# Residue replacements in a helical minibinder against bacterial phosphoribosylpyrophosphate synthetase

An arginine on a β-strand gives this site its character: it offers a positive charge beside nonpolar strand residues, with a glutamate two positions further along the chain. The target is phosphoribosylpyrophosphate synthetase from Bacteria, shown as a sequence that may be one domain of the protein. The enzyme makes an activated sugar used in nucleotide synthesis.

No laboratory measurements were used; the structures and the binding effects described here are all computational predictions.

Target sequence: MEKETLAQTVERLTAAGYTEDYRAEREGLRAVKAGCVHAPEDLFIEEVARFEGASDPDEQAAVFALRCVHGARGTWTVAYGPAIDPLDAEMAQRLRDRRPERQSLEPSSPT

Starting binder sequence: MISKKELRKLINYLRELLKEAIKKMKKGNKKEAKKELKEIQKEIDKVSEKIEDSPNFDKKLLVLGMKLQLFLKQ

Co-folded model of the target and the binder:
């Protein structure tokens, strides 16, 4: 049984509600469909999938499943082998870790 | 089954190995440093296979690998 391909992973995540399409820019990650740019500190990682490209390091890529602070979800695909872009590396480093569900993160007035 | 404490130790170890390889590269030992970077990448892949349902550790390891690849391009 072969592992999920990059395209299959993006399709699965899209079906799961990660419908936004993110792209790195100098100012942050652009939400292509919404037409706005988020600072990477406003985006939380929910899933990371790595693709080694079999024996071809030029095909090494990763897909991030991201949630913005306002709840929208999307995917971001990056190369991480020899084709790596320093901008992508910077943005990935600045992404927020997935926040575990906390019992103390209730609204200020939880009636 | 690997604990989160053991994962942190493994990731920290790999981070330290990367720092040492980068020092060698900056001192002009590019050939040896690149050999070490390739070995570190293999270990990153092995640790990545041990991570289950922990995107935070996945992210940490991926970012480490991305930094490694940037130095390999030099």
């Amino acid at each position: 049984m072969e592992k999920e391909t990059l395209a299959q992973t993006v399709e699965r995540l899209t079906a799961a509600g990660y419908t936004e399409d993110y792209r790195a820019e100098r100012e942050g990650l652009r939400a292509v469909k919404a037409g706005c740019v988020h600072a990477p500190e406003d985006l939380f990682i929910e899933e990371v999938a790595r693709f080694e490209g079999a024996s071809d390091p030029d095909e090494q890529a990763a897909v991030f499943a991201l949630r913005c602070v306002h709840g929208a979800r999307g995917t971001w695909t990056v190369a991480y082998g020899p084709a790596i872009d320093p901008l992508d590396a910077e943005m990935a480093q600045r992404l927020r870790d997935r926040r575990p569900e906390r019992q103390s993160l209730e609204p200020s007035s939880p009636t | 089954m690997i604990s989160k404490k053991e994962l942190r130790k493994l990731i920290n170890y790999l981070r330290e190995l990367l720092k040492e390889a980068i020092k060698k590269m900056k001192k002009g030992n590019k050939k040896e440093a690149k050999k070490e970077l390739k070995e570190i990448q293999k270990e990153i892949d092995k640790v990545s296979e041990k991570i289950e349902d922990s995107p935070n550790f996945d992210k940490k390891l991926l970012v480490l690998g991305m930094k490694l690849q940037l130095f390999l391009k030099q």

The arginine is target Arg50. Near it lie target Val48, Ala62 and Phe64 on strands, and target Glu52 in a loop. Target Ala89 and Ala92 add a small nonpolar patch on a helix, while target Asp97 and Arg98 place opposite charges side by side in a loop. The 74-residue binder meets this surface mainly with its helix 3. Binder Leu62 and Met66 cover nonpolar ground, binder Lys59 pairs with target Asp97, and binder Asp45, on helix 2, pairs with target Arg50. Each variant below is compared with the working design, the best binder so far.

## P55V

Binder Pro55 lies near the start of helix 3, where it packs against target Glu46 and Arg98. The replacement is valine. Modeling suggests that, upon P55V, the binder retains its affinity for the target, so the working design keeps Pro55. Val55 still touches target Glu46 but exchanges Arg98 for Ile45. One contact traded for another may explain the even result.

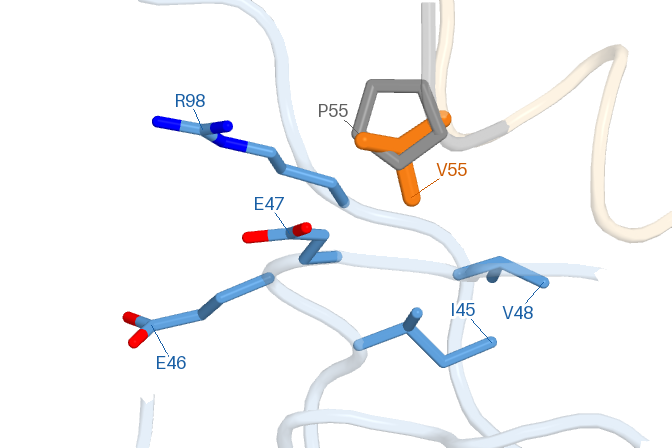
P55V, with the old side chain in gray, the new one in orange and target residues Ile45, Glu46, Glu47, Val48 and Arg98 in blue. Dashes in these pictures mark polar contacts in a single prediction; the text goes by what most predictions agree on, which may be fewer bonds.

## G65Q

Binder Gly65, midway along helix 3, has no side chain to offer and no steady contact with the target. The replacement is glutamine. G65Q is predicted to strengthen binding to the target, and it enters the working design. Gln65 now packs against target Tyr80. Elsewhere, binder Asp58 forms a salt bridge with target Arg99, though it also sits near the like charge of Asp97, and binder Lys59 hydrogen-bonds to the backbone of target Ala92. Binder Asp45 loses its salt bridge with target Arg50, and Pro55 its contact with Glu46. The likeliest gain is a side chain reaching Tyr80 where there was none.

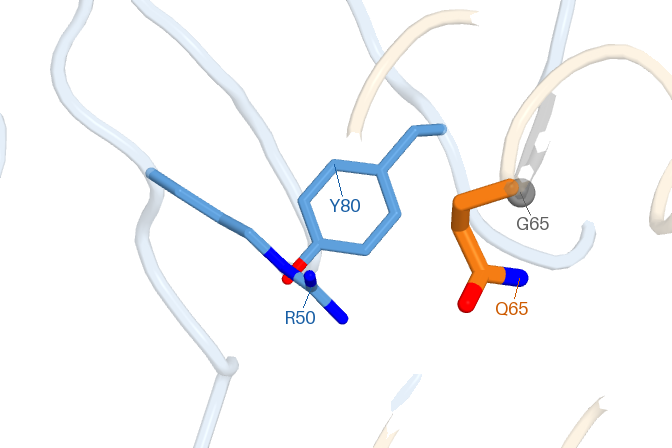
G65Q, shown with target residues Arg50 and Tyr80.

## N56L

Binder Asn56, beside Pro55 on helix 3, lies loosely against target Asp97, Arg99 and Glu101. The replacement is leucine. In this binder, N56L is predicted to reduce binding, and Asn56 stays. Leu56 finds no steady partner. Binder Lys59 gains a salt bridge with target Asp97 but loses its hydrogen bond to the Ala92 backbone, and binder Asp58 loses its salt bridge with Arg99. A nonpolar side chain probably has little to gain among such charged neighbors.

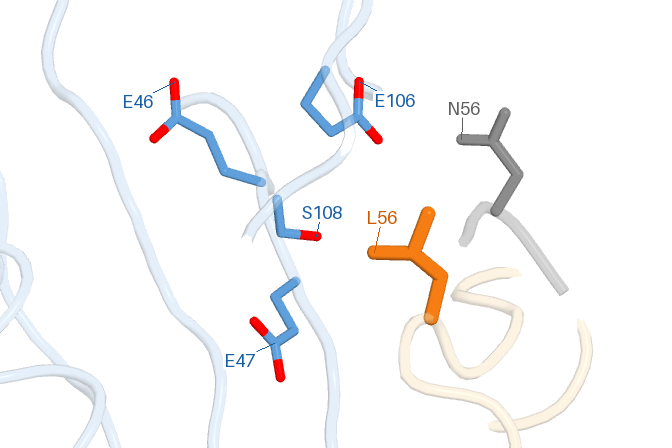
N56L, with the old binder laid onto the new pose and target residues Glu46, Glu47, Glu106 and Ser108 drawn.

## L62V

Binder Leu62 faces the strands from helix 3, packing against target Ala62, Phe64 and Tyr80. The replacement is valine, one carbon shorter. Modeling suggests that, upon L62V, the binder gains affinity for the target, and Val62 is carried forward. The binder shifts on the surface. Val62 keeps the earlier contacts and adds target Val48 and Arg50, while binder Asp58 leaves Arg99 to form a salt bridge with Arg50. The smaller side chain may permit this new placement, but its own effect cannot be separated from that of the shift.

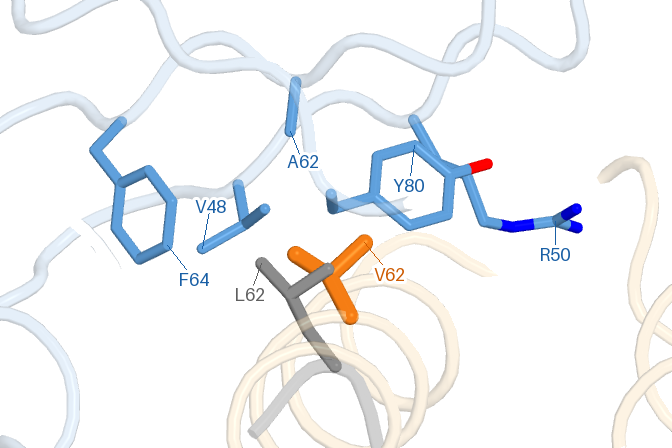
L62V, shown with target residues Val48, Arg50, Ala62, Phe64 and Tyr80.

## S48A

Binder Ser48, on helix 2, makes only slight contact with target Arg50 and Glu52. The replacement is alanine, which removes the hydroxyl. S48A is predicted to strengthen binding to the target, and Ala48 joins the working design. The binder's own backbone at position 48 now hydrogen-bonds to target Arg50, and the side chain of binder Gln65 hydrogen-bonds to the backbone of target Tyr80. A small, nonpolar side chain may allow closer approach here.

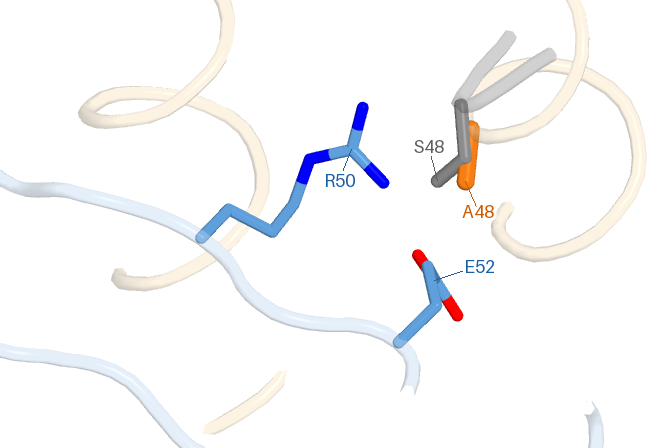
S48A, shown with target residues Arg50 and Glu52.

## Q69H

Binder Gln69, toward the end of helix 3, packs against target Gly81 and Ile84. The replacement is histidine. In this binder, Q69H is predicted to reduce binding, so Gln69 remains. His69 keeps Gly81 and picks up target Pro82, but loses Ile84; the hydrogen bond from binder Gln65 to the Tyr80 backbone also disappears. The stiffer ring may fit this loop less well than the flexible glutamine.

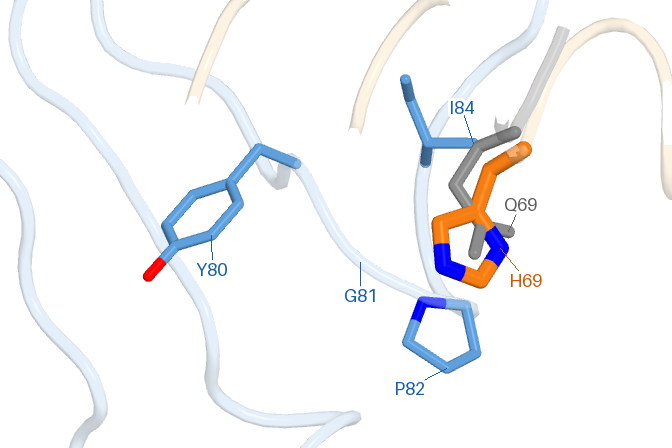
Q69H, shown with target residues Tyr80, Gly81, Pro82 and Ile84.

## P55V with Ala48, Val62 and Gln65 in place

The valine replacement at position 55 is now made in the altered working design, where binder Pro55 does little more than brush target Val48. Modeling suggests that, upon P55V, the binder gains affinity for the target, and Val55 is carried forward. Val55 packs against target Ile45 and Arg98. Next to it, binder Asn56 now packs against target Asp97 and Arg98 and hydrogen-bonds to the Arg98 backbone. In exchange, binder Lys59 and Val62 lose contact with Val48, and Val62 also loses Phe64. Proline has less contact to give up here than in the starting design, which may be why the same replacement now helps.

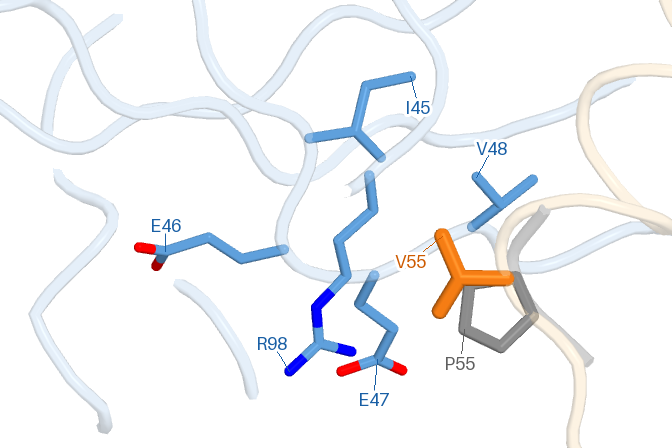
P55V in the later working design, with the old binder laid onto the new pose and target residues Ile45, Glu46, Glu47, Val48 and Arg98 drawn.

## Q69H with Val55 in place

Histidine is placed at position 69 again, now beside the new Val55 background. Binder Gln69 here packs against target Gly81, Pro82 and Ile84. Q69H is predicted to weaken binding to the target, and Gln69 stays. His69 holds Gly81 and Pro82 but again misses Ile84, and binder Gln65 again loses its hydrogen bond to the Tyr80 backbone. Binder Val62 regains Phe64, apparently without making up the difference. The missing Ile84 contact is a plausible cause on both backgrounds.

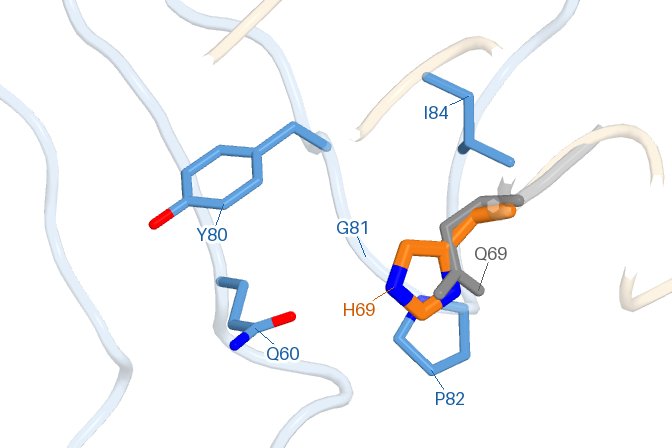
Q69H in the later working design, shown with target residues Gln60, Tyr80, Gly81, Pro82 and Ile84.

## K59F

Binder Lys59, on helix 3, does two jobs: its chain packs against target Ile45 and Leu95, while its charged end forms a salt bridge with Asp97 and a hydrogen bond to the Leu95 backbone. The replacement is phenylalanine. In this binder, K59F is predicted to reduce binding greatly, and Lys59 is kept. Phe59 retains Ile45 and Leu95 and adds target Phe64, but it cannot make the polar bonds. Binder Lys60 also loses its salt bridge with Asp97, and Asn56 its contacts with Arg98, while Val55 gains Glu46 and Glu47. Added nonpolar contact probably does not repay the lost charge.

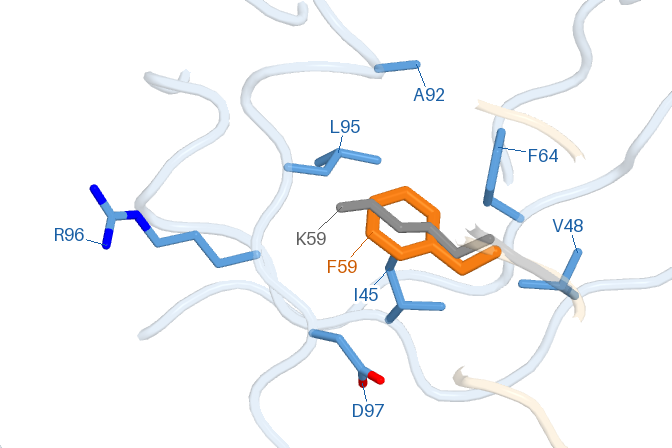
K59F, shown with target residues Ile45, Val48, Phe64, Ala92, Leu95, Arg96 and Asp97.

## D58S

Binder Asp58, on helix 3, packs against target Val48 and Arg50 and forms a salt bridge with Arg50. The replacement is serine, smaller and uncharged. Modeling suggests that, upon D58S, the binder loses much of its affinity for the target; Asp58 stays. Ser58 touches only Val48. Binder Leu61 loses Arg50, Val62 exchanges Tyr80 for Phe64, and Gln65 loses a hydrogen bond to target Gln60. Loss of the negative charge opposite Arg50 is the likely main cost.

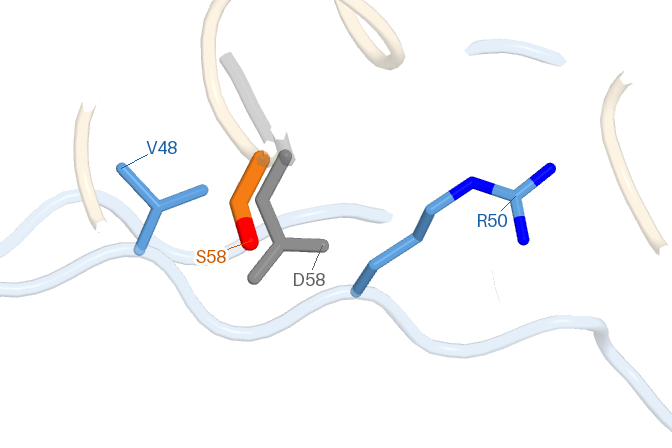
D58S, shown with target residues Val48 and Arg50.

## K73D

Binder Lys73, near the end of helix 3, packs against target Ile84 and hydrogen-bonds to its backbone. The replacement is aspartate, shorter and oppositely charged. K73D is predicted to weaken binding to the target, and Lys73 remains. Asp73 only grazes target Pro82 and Ile84. Binder Gln65 loses its hydrogen bond to the Tyr80 backbone, and binder Leu70 its contact with Ala89. The shorter side chain probably falls short of Lys73's partners.

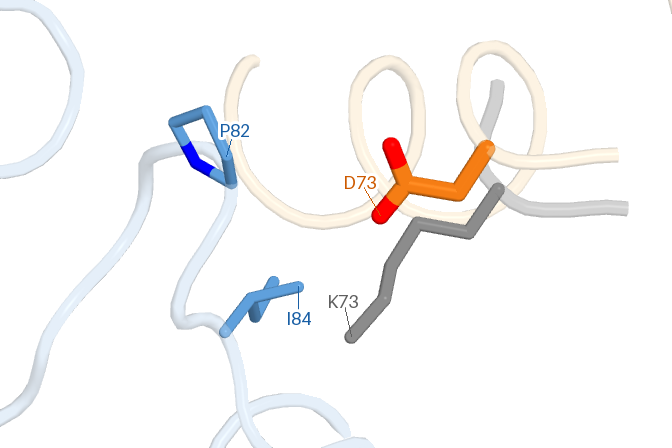
K73D, shown with target residues Pro82 and Ile84.

## K73E

The same lysine, with the same contacts to target Ile84, is now replaced by glutamate, which is longer than aspartate but equally negative. In this binder, K73E is predicted to reduce binding, and Lys73 stays. Glu73 makes only slight contact with target Pro82. Binder Gln65 loses its hydrogen bonds to Gln60 and the Tyr80 backbone, though binder Val62 gains Phe64. Neither acid recovers lysine's hydrogen bond to the Ile84 backbone, a likely part of the cost.

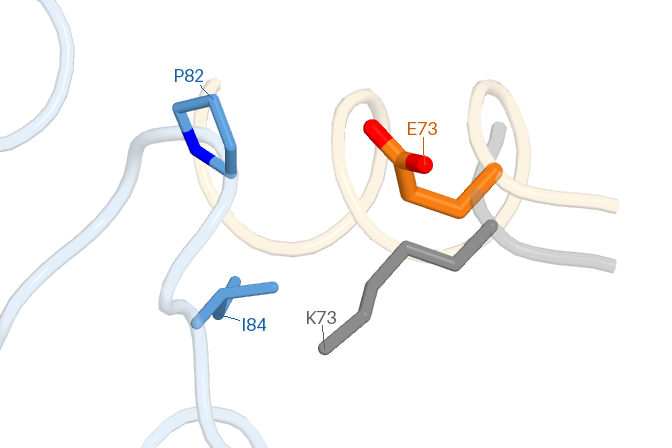
K73E, shown with target residues Pro82 and Ile84.

## L61F

Binder Leu61, on helix 3, packs against target Arg50. The replacement is phenylalanine, a larger, aromatic side chain. Modeling suggests that, upon L61F, the binder loses much of its affinity for the target, and Leu61 is retained. Phe61 still packs against Arg50, so the local contact does not explain the result. Further along, binder Val55 exchanges Arg98 for Glu47, and Asn56 loses Asp97 and its hydrogen bond to the Arg98 backbone; Lys59 gains packing on Val48 and Asp97. The extra bulk may disturb this neighboring region.

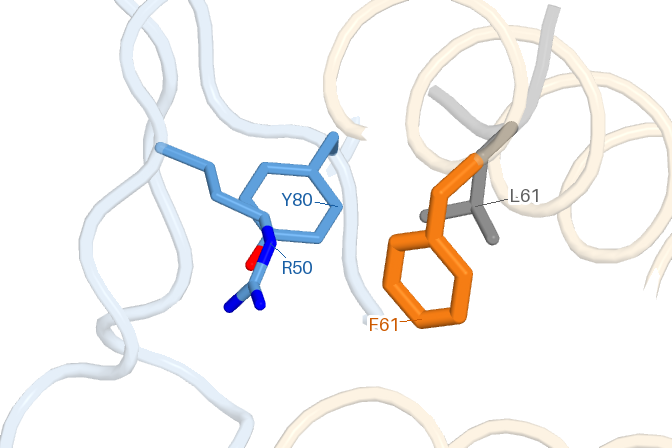
L61F, shown with target residues Arg50 and Tyr80.

## L70A

Binder Leu70, on helix 3, packs against target Ile84, Pro86 and Ala89. The replacement is alanine, which removes most of the side chain. L70A is predicted to weaken binding to the target, so Leu70 stays. Ala70 lies near the same three residues but scarcely reaches them. Binder Val55 and Asn56 also lose contacts around Asp97 and Arg98, while Lys59 and Val62 gain Val48. Lost nonpolar contact at position 70 is the simplest explanation.

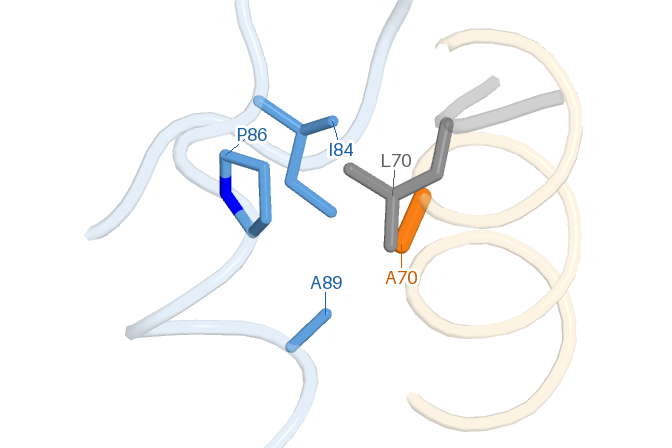
L70A, shown with target residues Ile84, Pro86 and Ala89.

## K60R

Binder Lys60, on helix 3, forms a salt bridge with target Asp97. The replacement is arginine, which keeps the positive charge in a bulkier group. In this binder, K60R is predicted to reduce binding greatly, and Lys60 is kept. Arg60 retains the salt bridge. Binder Gln65 loses its hydrogen bonds to Gln60 and the Tyr80 backbone, but the contacts do not clearly account for so large a drop.

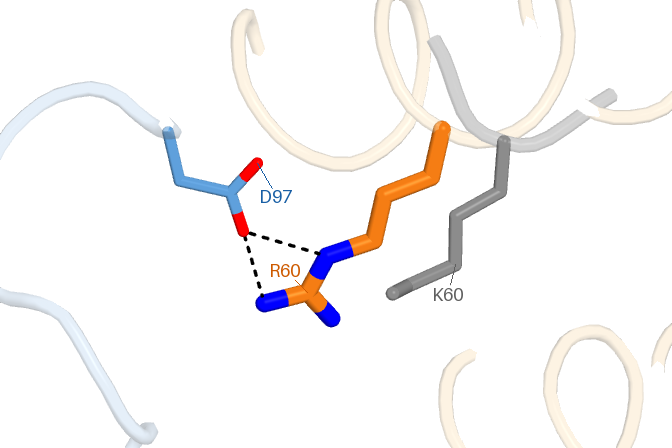
K60R, shown with target residue Asp97.

## A48D

Binder Ala48, on helix 2, offers its backbone to target Arg50 through a hydrogen bond. The replacement is aspartate, which places a negative charge near that arginine. Modeling suggests that, upon A48D, the binder loses much of its affinity for the target, and Ala48 stays. Asp48 does form a salt bridge with Arg50, but it also lies close to the like charge of target Glu52. The backbone hydrogen bond is gone, as are binder Val55's and Asn56's contacts with Arg98. Repulsion from Glu52 may offset the new attraction.

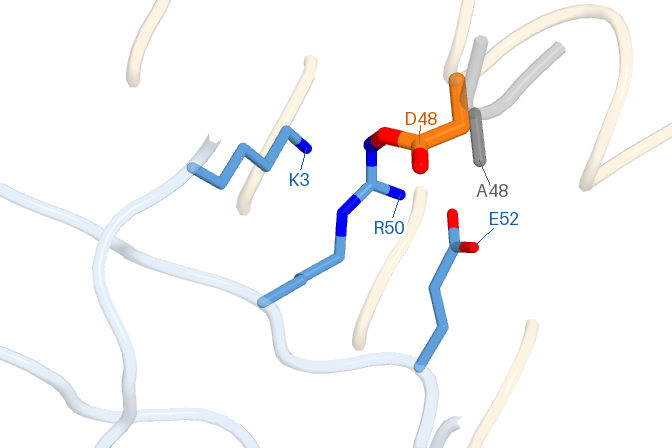
A48D, shown with target residues Lys3, Arg50 and Glu52.

## D58E

Binder Asp58 is still paired with target Arg50 and packed against Val48. The replacement is glutamate, which lengthens the side chain and keeps its charge. D58E is predicted to leave binding to the target essentially unchanged, and the working design keeps Asp58. Glu58 makes the same packing contacts and the same salt bridge, consistent with the charge mattering more than the exact length.

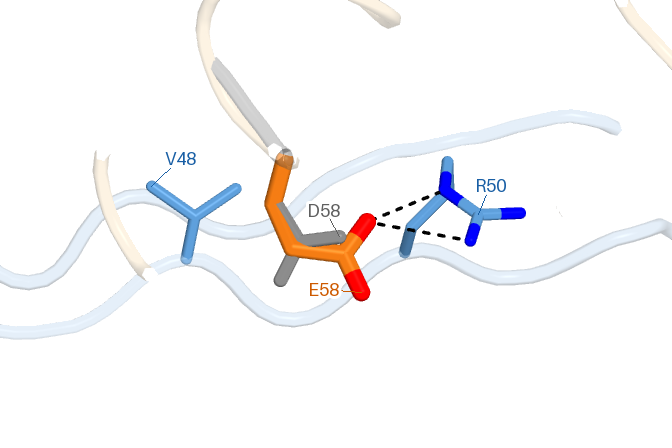
D58E, shown with target residues Val48 and Arg50.

## N56D

Binder Asn56 packs against target Asp97 and Arg98 and hydrogen-bonds to the Arg98 backbone. The replacement is aspartate, similar in size but negatively charged. In this binder, N56D is predicted to reduce binding, and Asn56 stays. Asp56 keeps the hydrogen bond but loses the steady packing and lies close to target Asp97. Repulsion between the two acids is the likely cost.

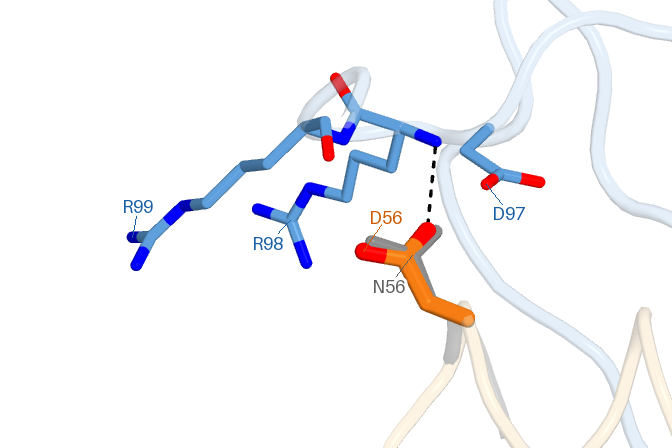
N56D, shown with target residues Asp97, Arg98 and Arg99.

## The final design

The best design overall carries S48A, P55V, L62V and G65Q, and is predicted to bind far better than the starting binder.

Final binder sequence: MISKKELRKLINYLRELLKEAIKKMKKGNKKEAKKELKEIQKEIDKVAEKIEDSVNFDKKLVVLQMKLQLFLKQ

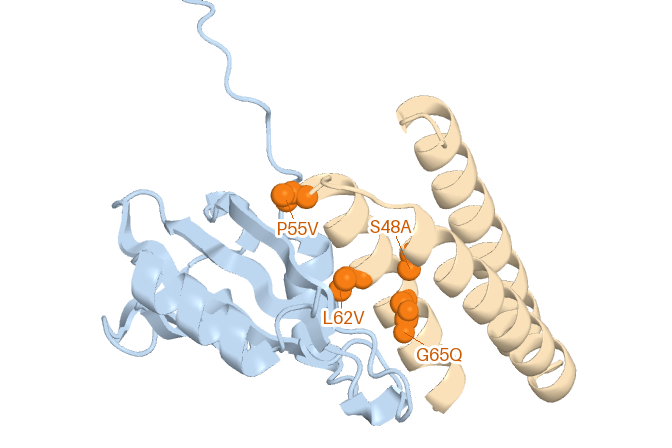
The whole final complex, with the target in pale blue, the binder in pale orange and the side chains that differ from the start as orange spheres.

## What this target wants from a binder

The predictions favor a helix that matches charge at its edges and fills the nonpolar ground between. Opposite target Arg50, position 58 wants an acid: aspartate and glutamate serve equally, and serine does not. Position 48, on the neighboring helix, wants to be small and nonpolar, since an acid there also meets target Glu52.

Near target Asp97, lysine is favored at positions 59 and 60. Phenylalanine fails at 59 despite its nonpolar contacts, and arginine fails at 60 for reasons the contacts leave open. Position 56 wants a neutral polar side chain; both leucine and aspartate are predicted to be worse than asparagine.

Along the nonpolar stretch, position 70 wants leucine's bulk against target Ile84, Pro86 and Ala89, position 61 prefers leucine to phenylalanine, and position 62 favors valine, though that gain came with a shift of the whole binder. Valine at 55 depends on its surroundings: neutral in the starting design, helpful later.

By target Tyr80 and the loop after it, glutamine suits positions 65 and 69, and histidine at 69 is predicted to be worse on both backgrounds tried. Lysine at 73 reaches the Ile84 backbone, which neither acid does. The things to avoid are acids near target Glu52 or Asp97, the loss of a charge that already has a partner, and the assumption that a larger or similarly charged side chain will fit equally well.